# Designing a minibinder against a Chlamydomonas FCP1 homology domain-containing protein

The target was an FCP1 homology domain-containing protein from Chlamydomonas, possibly just one domain of it.

Target sequence: MSRPILFLDVDGVLHPLQLEFKDGKLSDEHCFRSSCMLQLARIVKETNAEIVLSSSWRQFDGPKEKLVNALALYDLKYMRWTTLEDVDGSRASQILAFLDVHARQCKSWVILDDEDVTMGRDSLMMLVARQNFVHVDGEKALTEEDANRAIQILKQEEDC

Starting binder sequence: HLIGGLTEAELRRDFRVMAYYLLHPDKTDDEIREQIREAIREHAARVGDSPEEAERFFREMMAIARPVIRETLEEWEREQ

Folding the sequences together gives this model.
């Protein structure tokens, strides 16, 4: 069995949607809130999940480099991302396309996103796996409660 | 050509992913089919503007789902 998968969004998850600006500029020091990064690190440590990037940050080299560096400070990395060939597709569609290639090898995944990926017209699959979605409050970003839920999902508790 | 908000290609992809997700040594093929059937029913009711339209979406999605689920389960068995 391959590692569990954590589909990671960035905006609204690793920092609140209302970012802190100093002198009209976003500080690099605030692009990735330490409390959120520590919770992401806790999820990965406790579950051995592989991070798969599902964020718009996967599209451009500058944001990707900043994300890679931020993750590395917490001993985290990603090696894979959802497709770049359908940039106009919904987040759910891009995640489903990834799972279509890899689902028989992976039975455990979680989605961390501040947008509700289960409410769109193309979210039929999410109705079956609704419990795999941790809907992060984008004003708070990733919390300890969210991380606890993600860990529970990825461990597939045995007391069904 | 949308059926309940999805193209046929999207539906085939989604049903294949659902079938793989539900594969488990302790689940029968019938249990997998029933779970997907209930998901289709819920979605059709959600996107249909009337009971009549919801039933039409349900029938159309089931017609696509049945062969996809069968093919997915058969492929999985051959690879075991």
């Amino acid at each position: 069995m391959s590692r569990p998968i954590l589909f990671l969004d960035v905006d609204g998850v690793l920092h609140p949607l209302q970012l802190e600006f100093k002198d009209g500029k976003l500080s690099d020091e605030h692009c990735f809130r330490s409390s959120c990064m520590l919770q992401l690190a806790r999820i990965v440590k406790e579950t051995n999940a592989e991070i798969v990037l599902s964020s718009s940050w996967r599209q451009f080299d500058g944001p990707k480099e900043k994300l890679v560096n931020a993750l590395a400070l917490y001993d985290l990395k990603y090696m894979r991302w959802t497709t770049l060939e359908d940039v106009d597709g919904s987040r759910a569609s891009q995640i489903l396309a990834f799972l279509d290639v890899h689902a028989r090898q992976c039975k455990s995944w979680v989605i961390l996103d501040d947008e509700d990926v289960t409410m769109g017209r193309d979210s039929l699959m999410m109705l079956v796996a609704r419990q795999n979605f941790v809907h992060v409050d984008g004003e708070k970003a990733l919390t300890e409660e969210d991380a606890n839920r993600a860990i529970q999902i990825l461990k597939q508790e045995e007391d069904c | 050509h949308l059926i309940g908000g999805l193209t046929e290609a999207e539906l085939r992809r989604d049903f294949r992913v659902m079938a793989y997700y539900l594969l488990h040594p302790d689940k029968t093929d019938d249990e997998i089919r029933e779970q997907i059937r209930e998901a289709i029913r819920e979605h059709a009711a959600r996107v249909g503007d009337s009971p009549e339209e919801a039933e039409r979406f349900f029938r159309e999605m089931m017609a696509i789902a049945r062969p996809v689920i069968r093919e997915t389960l058969e492929e999985w068995e051959r690879e075991q």

All structures and binding outcomes here were predicted from computed models, not measured.

## Helix 1 and the surrounding binder positions

Design 1 made the mutation Met18→Ala in the binder's first helix, and predicted affinity was far higher than at the start. Methionine had lain against the target's Leu124, Met125 and Val128, whereas alanine touched only Val128. Because less contact accompanied the gain, the long side chain may have been crowding this hydrophobic surface. This design became the running best.

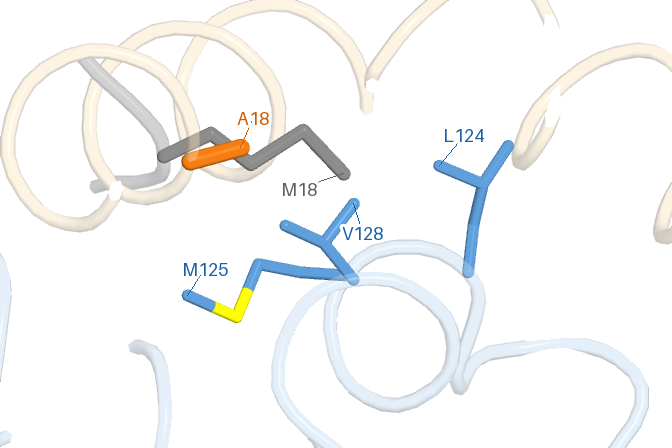
Met18→Ala beside the target's Leu124, Met125 and Val128, with the old side chain gray, the new one orange and target residues blue. In every panel, a dashed line is a polar contact in that particular model; the discussion ignores those that don't recur across predictions.

Design 2 combined Ala18→Met with Tyr21→Phe, giving much lower predicted affinity than the running best. Tyr21 had nestled among the target's Trp109, Met125, Val128 and Ala129 and hydrogen-bonded to Gln131 and Asn132. Phenylalanine, which lacks the hydroxyl, retained only Trp109. Met18 reached the target's Met125 again, and the binder shifted. Either mutation could have contributed, and neither was kept.

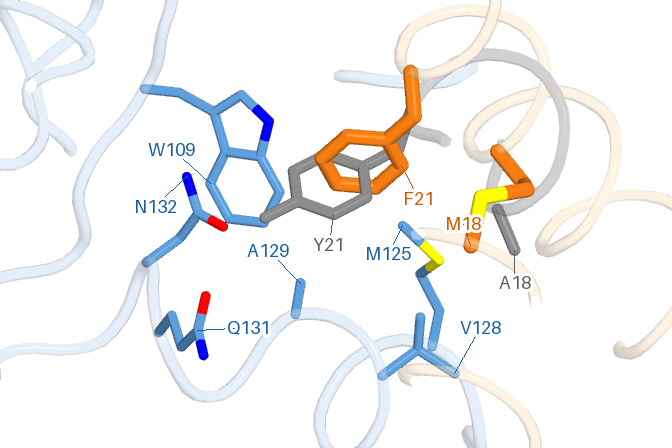
Ala18→Met and Tyr21→Phe with the target's Trp109, Met125, Val128 and Asn132.

Design 3 paired Arg16→Met with Glu42→Pro, in helix 2. Predicted affinity fell sharply, and the binder could not be placed reliably. The mutations removed the charges that had formed salt bridges with the target's Asp100 and Arg130, respectively. Proline also tends to break helices, but these effects could not be separated.

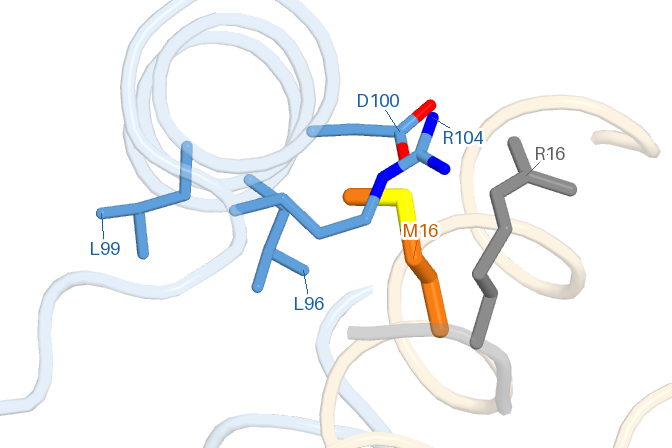
Arg16→Met overlaid on the earlier pose, near the target's Asp100 and Arg104.

In design 4, Leu6→Phe in the binder's opening loop and Val47→Ile in helix 2 left predicted affinity far lower. Leu6 had touched the target's Asp122 and Leu124; the ring exchanged Leu124 for Ser123. Isoleucine lost valine's contact with the target's Arg121. Both side chains were larger, yet neither evidently fitted better.

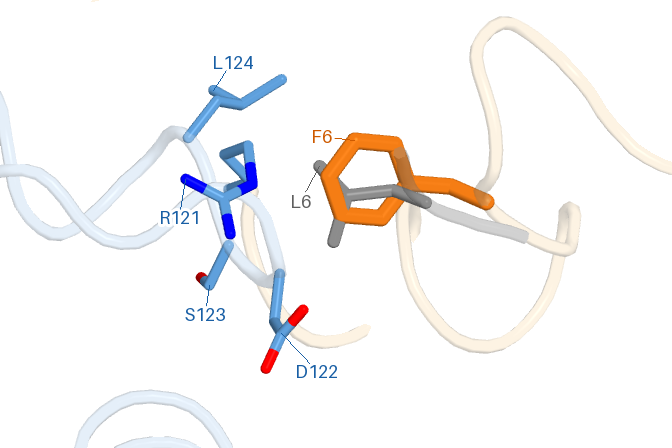
Leu6→Phe near the target's Arg121, Asp122, Ser123 and Leu124.

Design 5 carried Phe57→His in helix 3. Predicted affinity was much lower, with no dependable binding pose. Phe57 had made no consistent contact with the target, so the interface offered no explanation. A more polar ring may have weakened the packing among the binder's own helices.

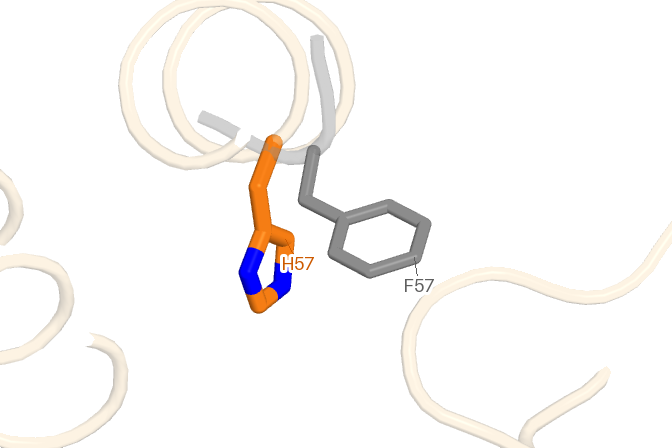
Phe57→His overlaid on the earlier pose, with no target residue close enough to draw.

Design 6 made Tyr21→Phe alone, and predicted affinity again dropped steeply. The hydrogen bonds to the target's Gln131 and Asn132 disappeared, and the binder moved, leaving the ring against Ala103, Cys106 and Trp109. Removing the hydroxyl was therefore enough to cause a large predicted loss. It probably fixed the ring's position at the polar edge of a hydrophobic site.

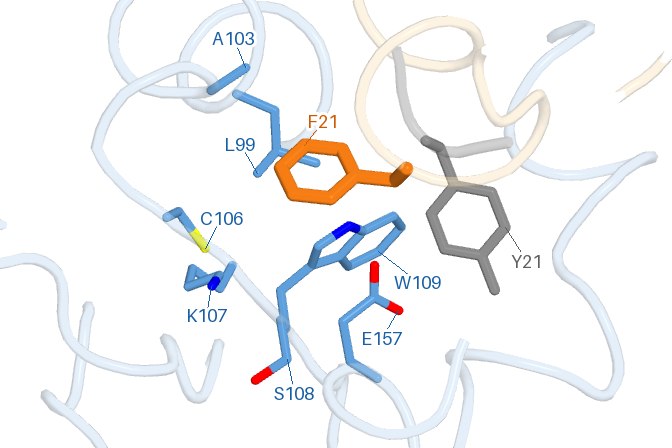
Tyr21→Phe near the target's Ala103, Cys106 and Trp109.

## Around the target's Leu124 and Met125

With Asp14→His in helix 1, design 7 had lower predicted affinity than the running best. Aspartate had touched only the target's Met125. Histidine also reached Leu96, Asp122 and Leu124 and hydrogen-bonded to the Asp122 backbone. Meanwhile, the binder's Leu6 lost the target's Leu124, and its Arg13 lost a hydrogen bond to Ser93. The contacts alone did not account for the decline, and the mutation was set aside.

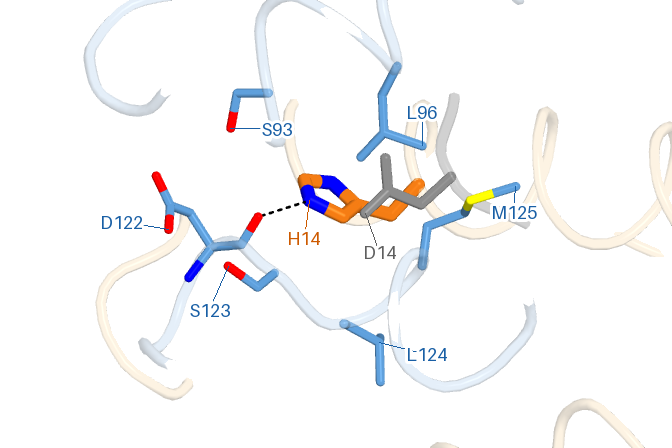
Asp14→His among the target's Leu96, Asp122, Leu124 and Met125.

Design 8 introduced Asp14→Pro and Arg16→Gln. Predicted affinity was far lower, and no convincing pose emerged. Proline could have distorted helix 1, while neutral glutamine could not replace arginine's salt bridge with the target's Asp100. As in design 3, an accompanying proline obscured the contribution of Arg16.

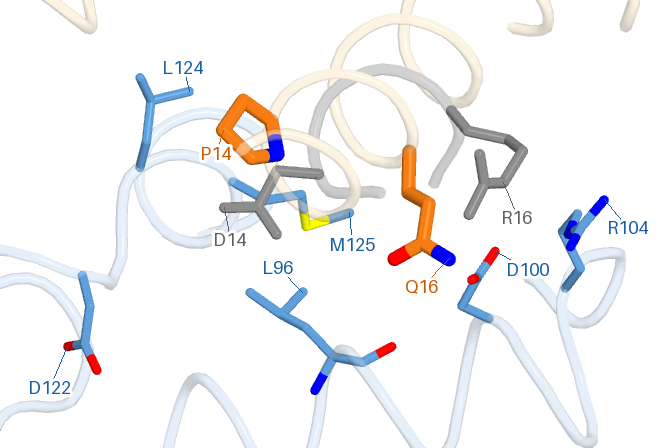
Asp14→Pro and Arg16→Gln overlaid on the earlier pose, near the target's Asp100, Arg104 and Met125.

Design 9 changed the loop with Leu6→His, at a large cost in predicted affinity. Histidine stayed against the target's Asp122 and hydrogen-bonded to the Arg121 backbone, but left Leu124. The binder's Arg13 also lost the target's Ser93 and Leu96. The new hydrogen bond apparently could not substitute for leucine's nonpolar fit.

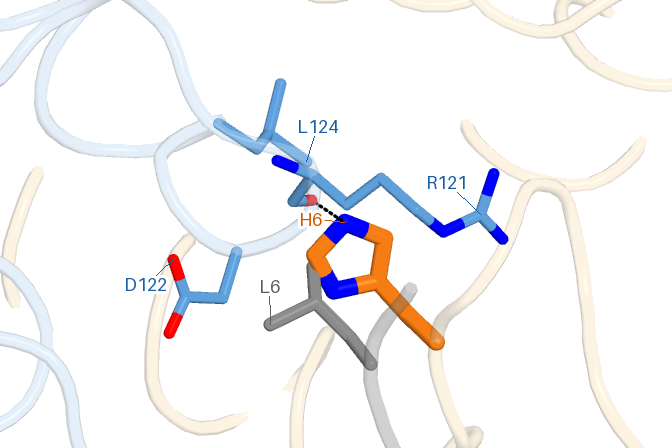
Leu6→His beside the target's Arg121, Asp122 and Leu124.

Design 10 placed His43→Phe in helix 2. Predicted affinity was much lower, and the binder's placement became uncertain. Histidine had rested against the target's Arg121 and Leu124 while hydrogen-bonding to the Arg121 backbone. Phenylalanine offered a ring without polar atoms, suggesting that hydrophobic contact alone was insufficient here.

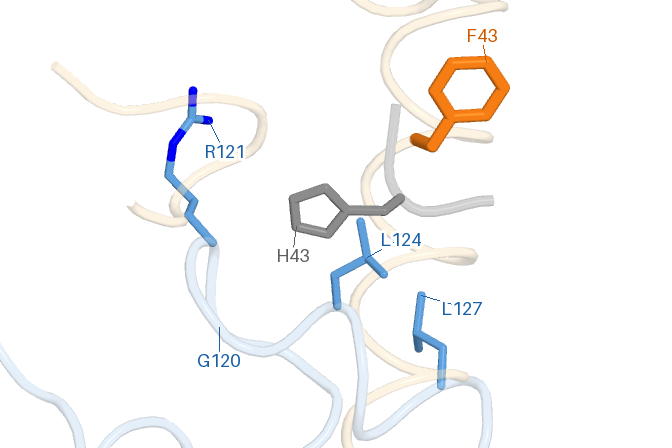
His43→Phe overlaid on the earlier pose, near the target's Arg121, Leu124 and Leu127.

Ala18→Gly and Leu22→Val came together in design 11, whose predicted affinity was far lower and whose pose was unreliable. Both original residues had touched the target's Val128. The replacements offered less nonpolar surface and were poorer helix formers, although neither could be blamed individually.

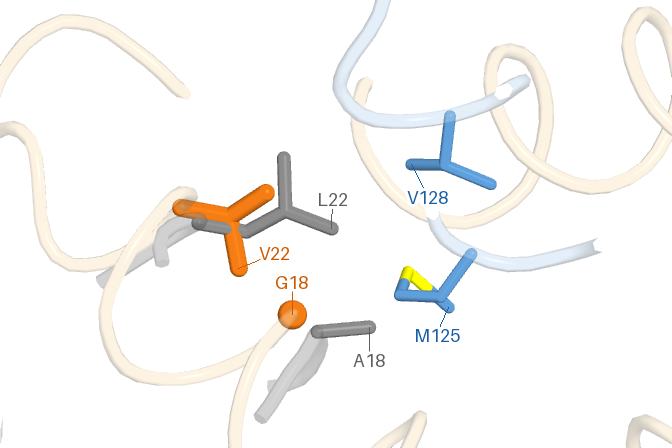
Ala18→Gly and Leu22→Val near the target's Met125 and Val128.

Design 12 made Phe15→Arg in helix 1, and predicted affinity fell a long way, leaving no trustworthy pose. The phenyl ring had lain against the target's Leu124. A flexible, charged side chain was probably a poor partner for that leucine, because burying a charge costs its favorable interactions with water.

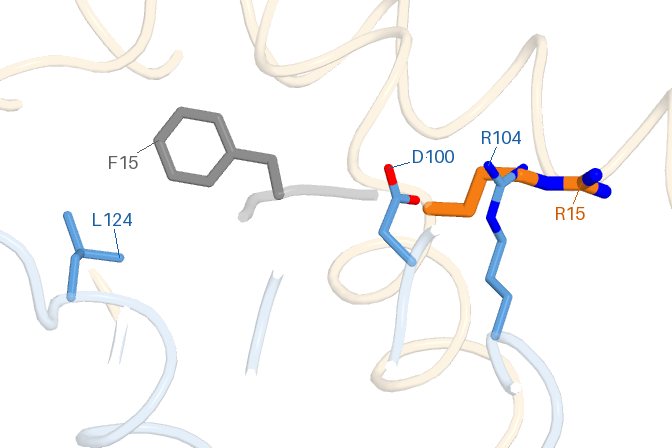
Phe15→Arg overlaid on the earlier pose, near the target's Asp100, Arg104 and Leu124.

Design 13 combined Asp14→His with Arg46→Gln in helix 2, and predicted affinity was higher than that of the running best. His14 touched the target's Leu96, Asp122 and Leu124 and now hydrogen-bonded to the Met125 backbone. Gln46 preserved arginine's hydrogen bond to the target's Thr118 backbone and added contact with Met119. The binder's Arg13 gained a salt bridge with the target's Asp100, while its Leu6 switched from Asp122 and Leu124 to Arg121.

Comparison with design 7 showed that Gln46 helped when His14 was present, though it was never tried alone. Both mutations joined Ala18 in the new running best.

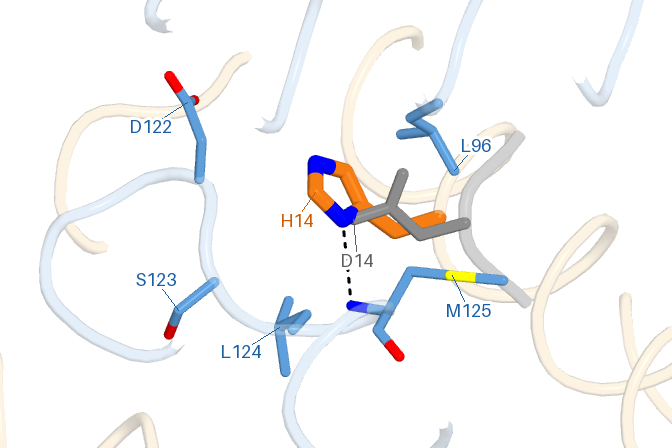
Asp14→His with the target's Leu96, Asp122, Leu124 and Met125.

In design 14, Leu6→Asp gave far lower predicted affinity and no well-defined pose. Leucine had been leaning on the target's Arg121. Aspartate might have paired with that arginine, but it also brought negative charge near the target's Asp122. Together with the earlier replacements, this suggested a preference for a medium-sized aliphatic side chain.

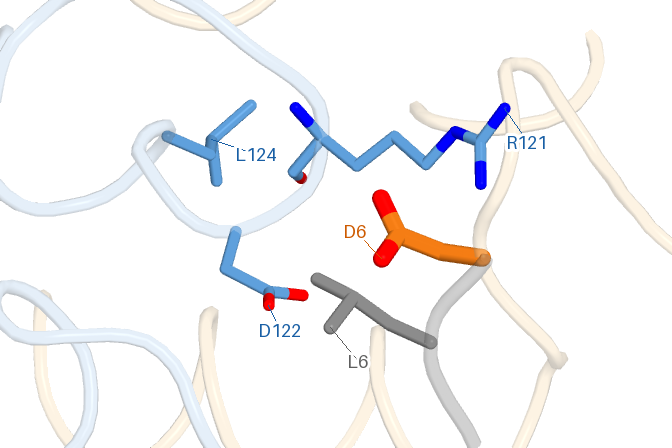
Leu6→Asp near the target's Arg121, Asp122 and Leu124.

## Helix 2

Design 15 shortened a side chain with Gln46→Ser, and predicted affinity was much lower. Serine retained neither the hydrogen bond to the target's Thr118 backbone nor the contact with Met119. The binder's His14, Val17 and Tyr21 also lost some packing. Serine was probably too short to span a gap that both arginine and glutamine had crossed.

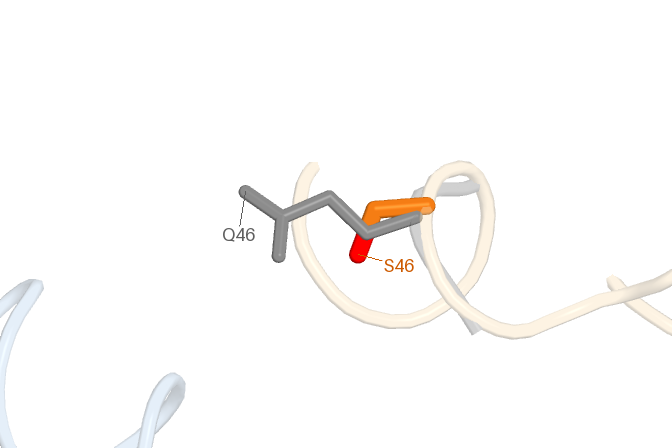
Gln46→Ser with the old binder overlaid on the new pose and no target residue close enough to draw.

Glu42→Leu, in design 16, lowered predicted affinity greatly. Leucine still touched the target's Leu127, as glutamate had, but could not form the salt bridge with Arg130. Since the nonpolar contact survived, the missing charge pair was the likeliest cause.

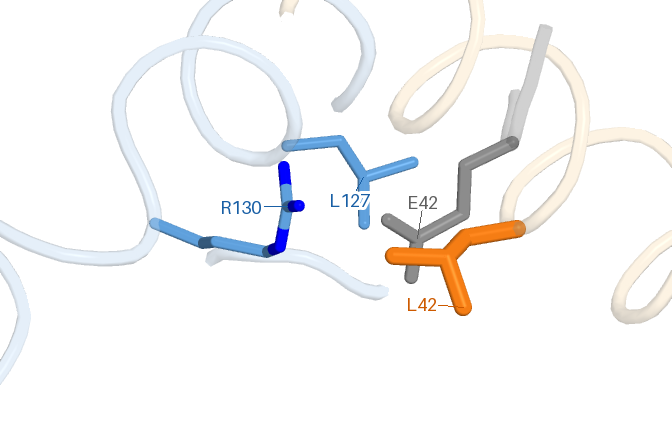
Glu42→Leu beside the target's Leu127 and Arg130, with the old binder overlaid on the new pose.

Design 17 repeated His43→Phe on the current running best. Predicted affinity was again far lower, without a credible pose. In this background, histidine had touched the target's Arg121, Leu124 and Leu127 and hydrogen-bonded to Ser123. Its partner had changed, but both comparisons pointed to a need for a ring capable of hydrogen bonding.

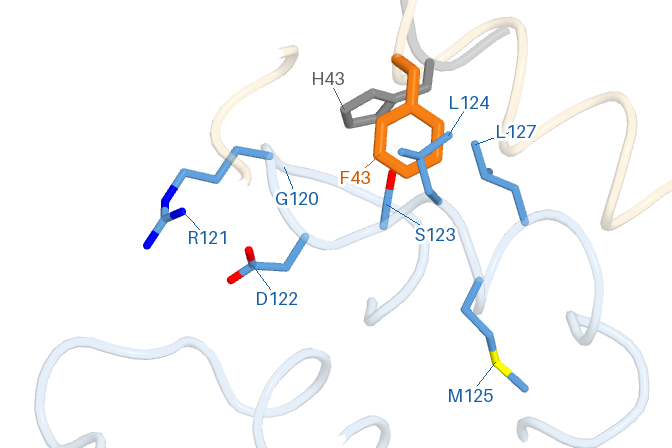
His43→Phe overlaid on the earlier pose, near the target's Arg121, Ser123, Leu124 and Leu127.

Design 18 made Glu42→Asp, which brought a steep fall in predicted affinity and an uncertain pose. Aspartate kept the charge but was one methylene shorter and less suited to a helix. Read with design 16, this suggested that the position needed both charge and length to pair with the target's Arg130 while lying against Leu127.

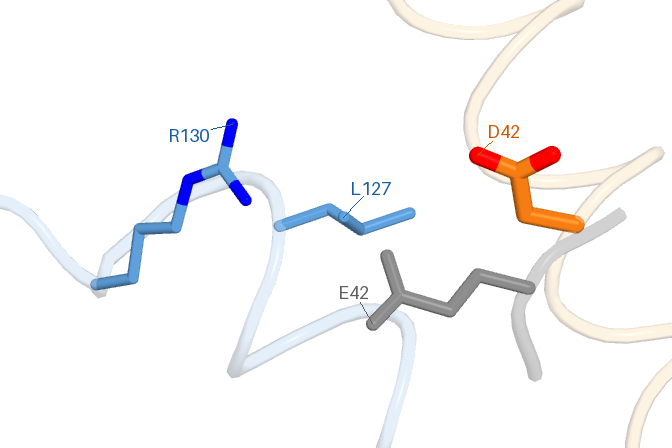
Glu42→Asp near the target's Leu127 and Arg130.

## The end of helix 1

Design 19 introduced Pro25→Arg, and predicted affinity was higher than that of the running best. Proline had made no lasting target contact, and arginine only grazed the target's Gln131 and Asn132. However, the binder's neighboring His24 gained hydrogen bonds to the backbone of the target's Ala103 and Arg104, along with contact with Cys106. Removing proline may have freed the end of the helix to settle against the target. The mutation was kept.

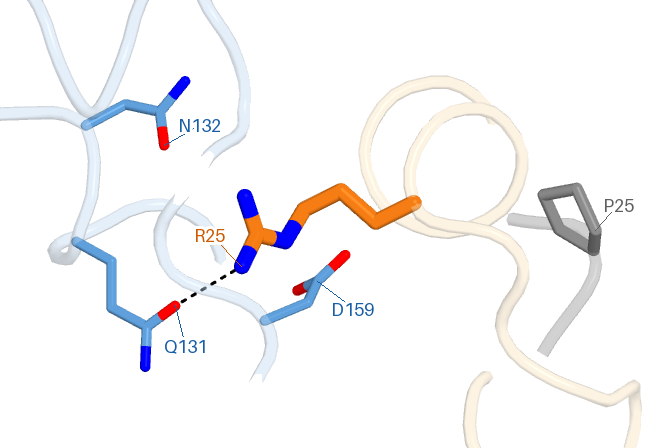
Pro25→Arg near the target's Gln131 and Asn132, with the old binder overlaid on the new pose.

## The complete interface

Design 19 was the best overall, carrying Asp14→His, Met18→Ala, Pro25→Arg and Arg46→Gln. Its predicted affinity was far higher than that of the starting binder, and its interface was modeled with confidence.

Final binder sequence: HLIGGLTEAELRRHFRVAAYYLLHRDKTDDEIREQIREAIREHAAQVGDSPEEAERFFREMMAIARPVIRETLEEWEREQ

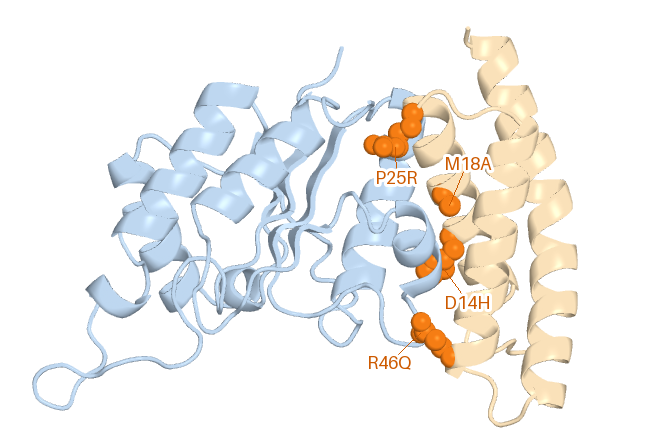
The final complex, with the target pale blue, the binder pale orange and side chains that differ from the start as orange spheres.

The predictions favored a binder whose first helix lay closely against the target's hydrophobic Leu96, Leu124, Met125 and Val128. Binder residues Phe15, Val17 and Leu22 supplied nonpolar surface, and a small alanine suited position 18. Medium-sized, aliphatic Leu6 was preferred in the loop.

Around this center, the predictions favored precisely placed polar groups on the binder. Tyr21 needed its hydroxyl near the target's Asn132, His43 a hydrogen-bonding ring near Arg121, and Glu42 both charge and reach toward Arg130. The binder's Arg13 and Arg16 paired with the target's Asp100, though neither was tested alone. His14 was favored only alongside Gln46, whose own contacts were no longer evident in the final model. Arginine was preferred to proline at position 25, probably through its effect on the binder's His24.

The predictions argued against bulk at binder position 18, charge at 6 or 15, and nonpolar substitutes at 21, 42 or 43. They also disfavored shortening Glu42 or Gln46 and replacing Phe57 with a polar ring, even though it lay away from the target. Proline within the contacting helices appeared risky, although it was only introduced alongside other mutations.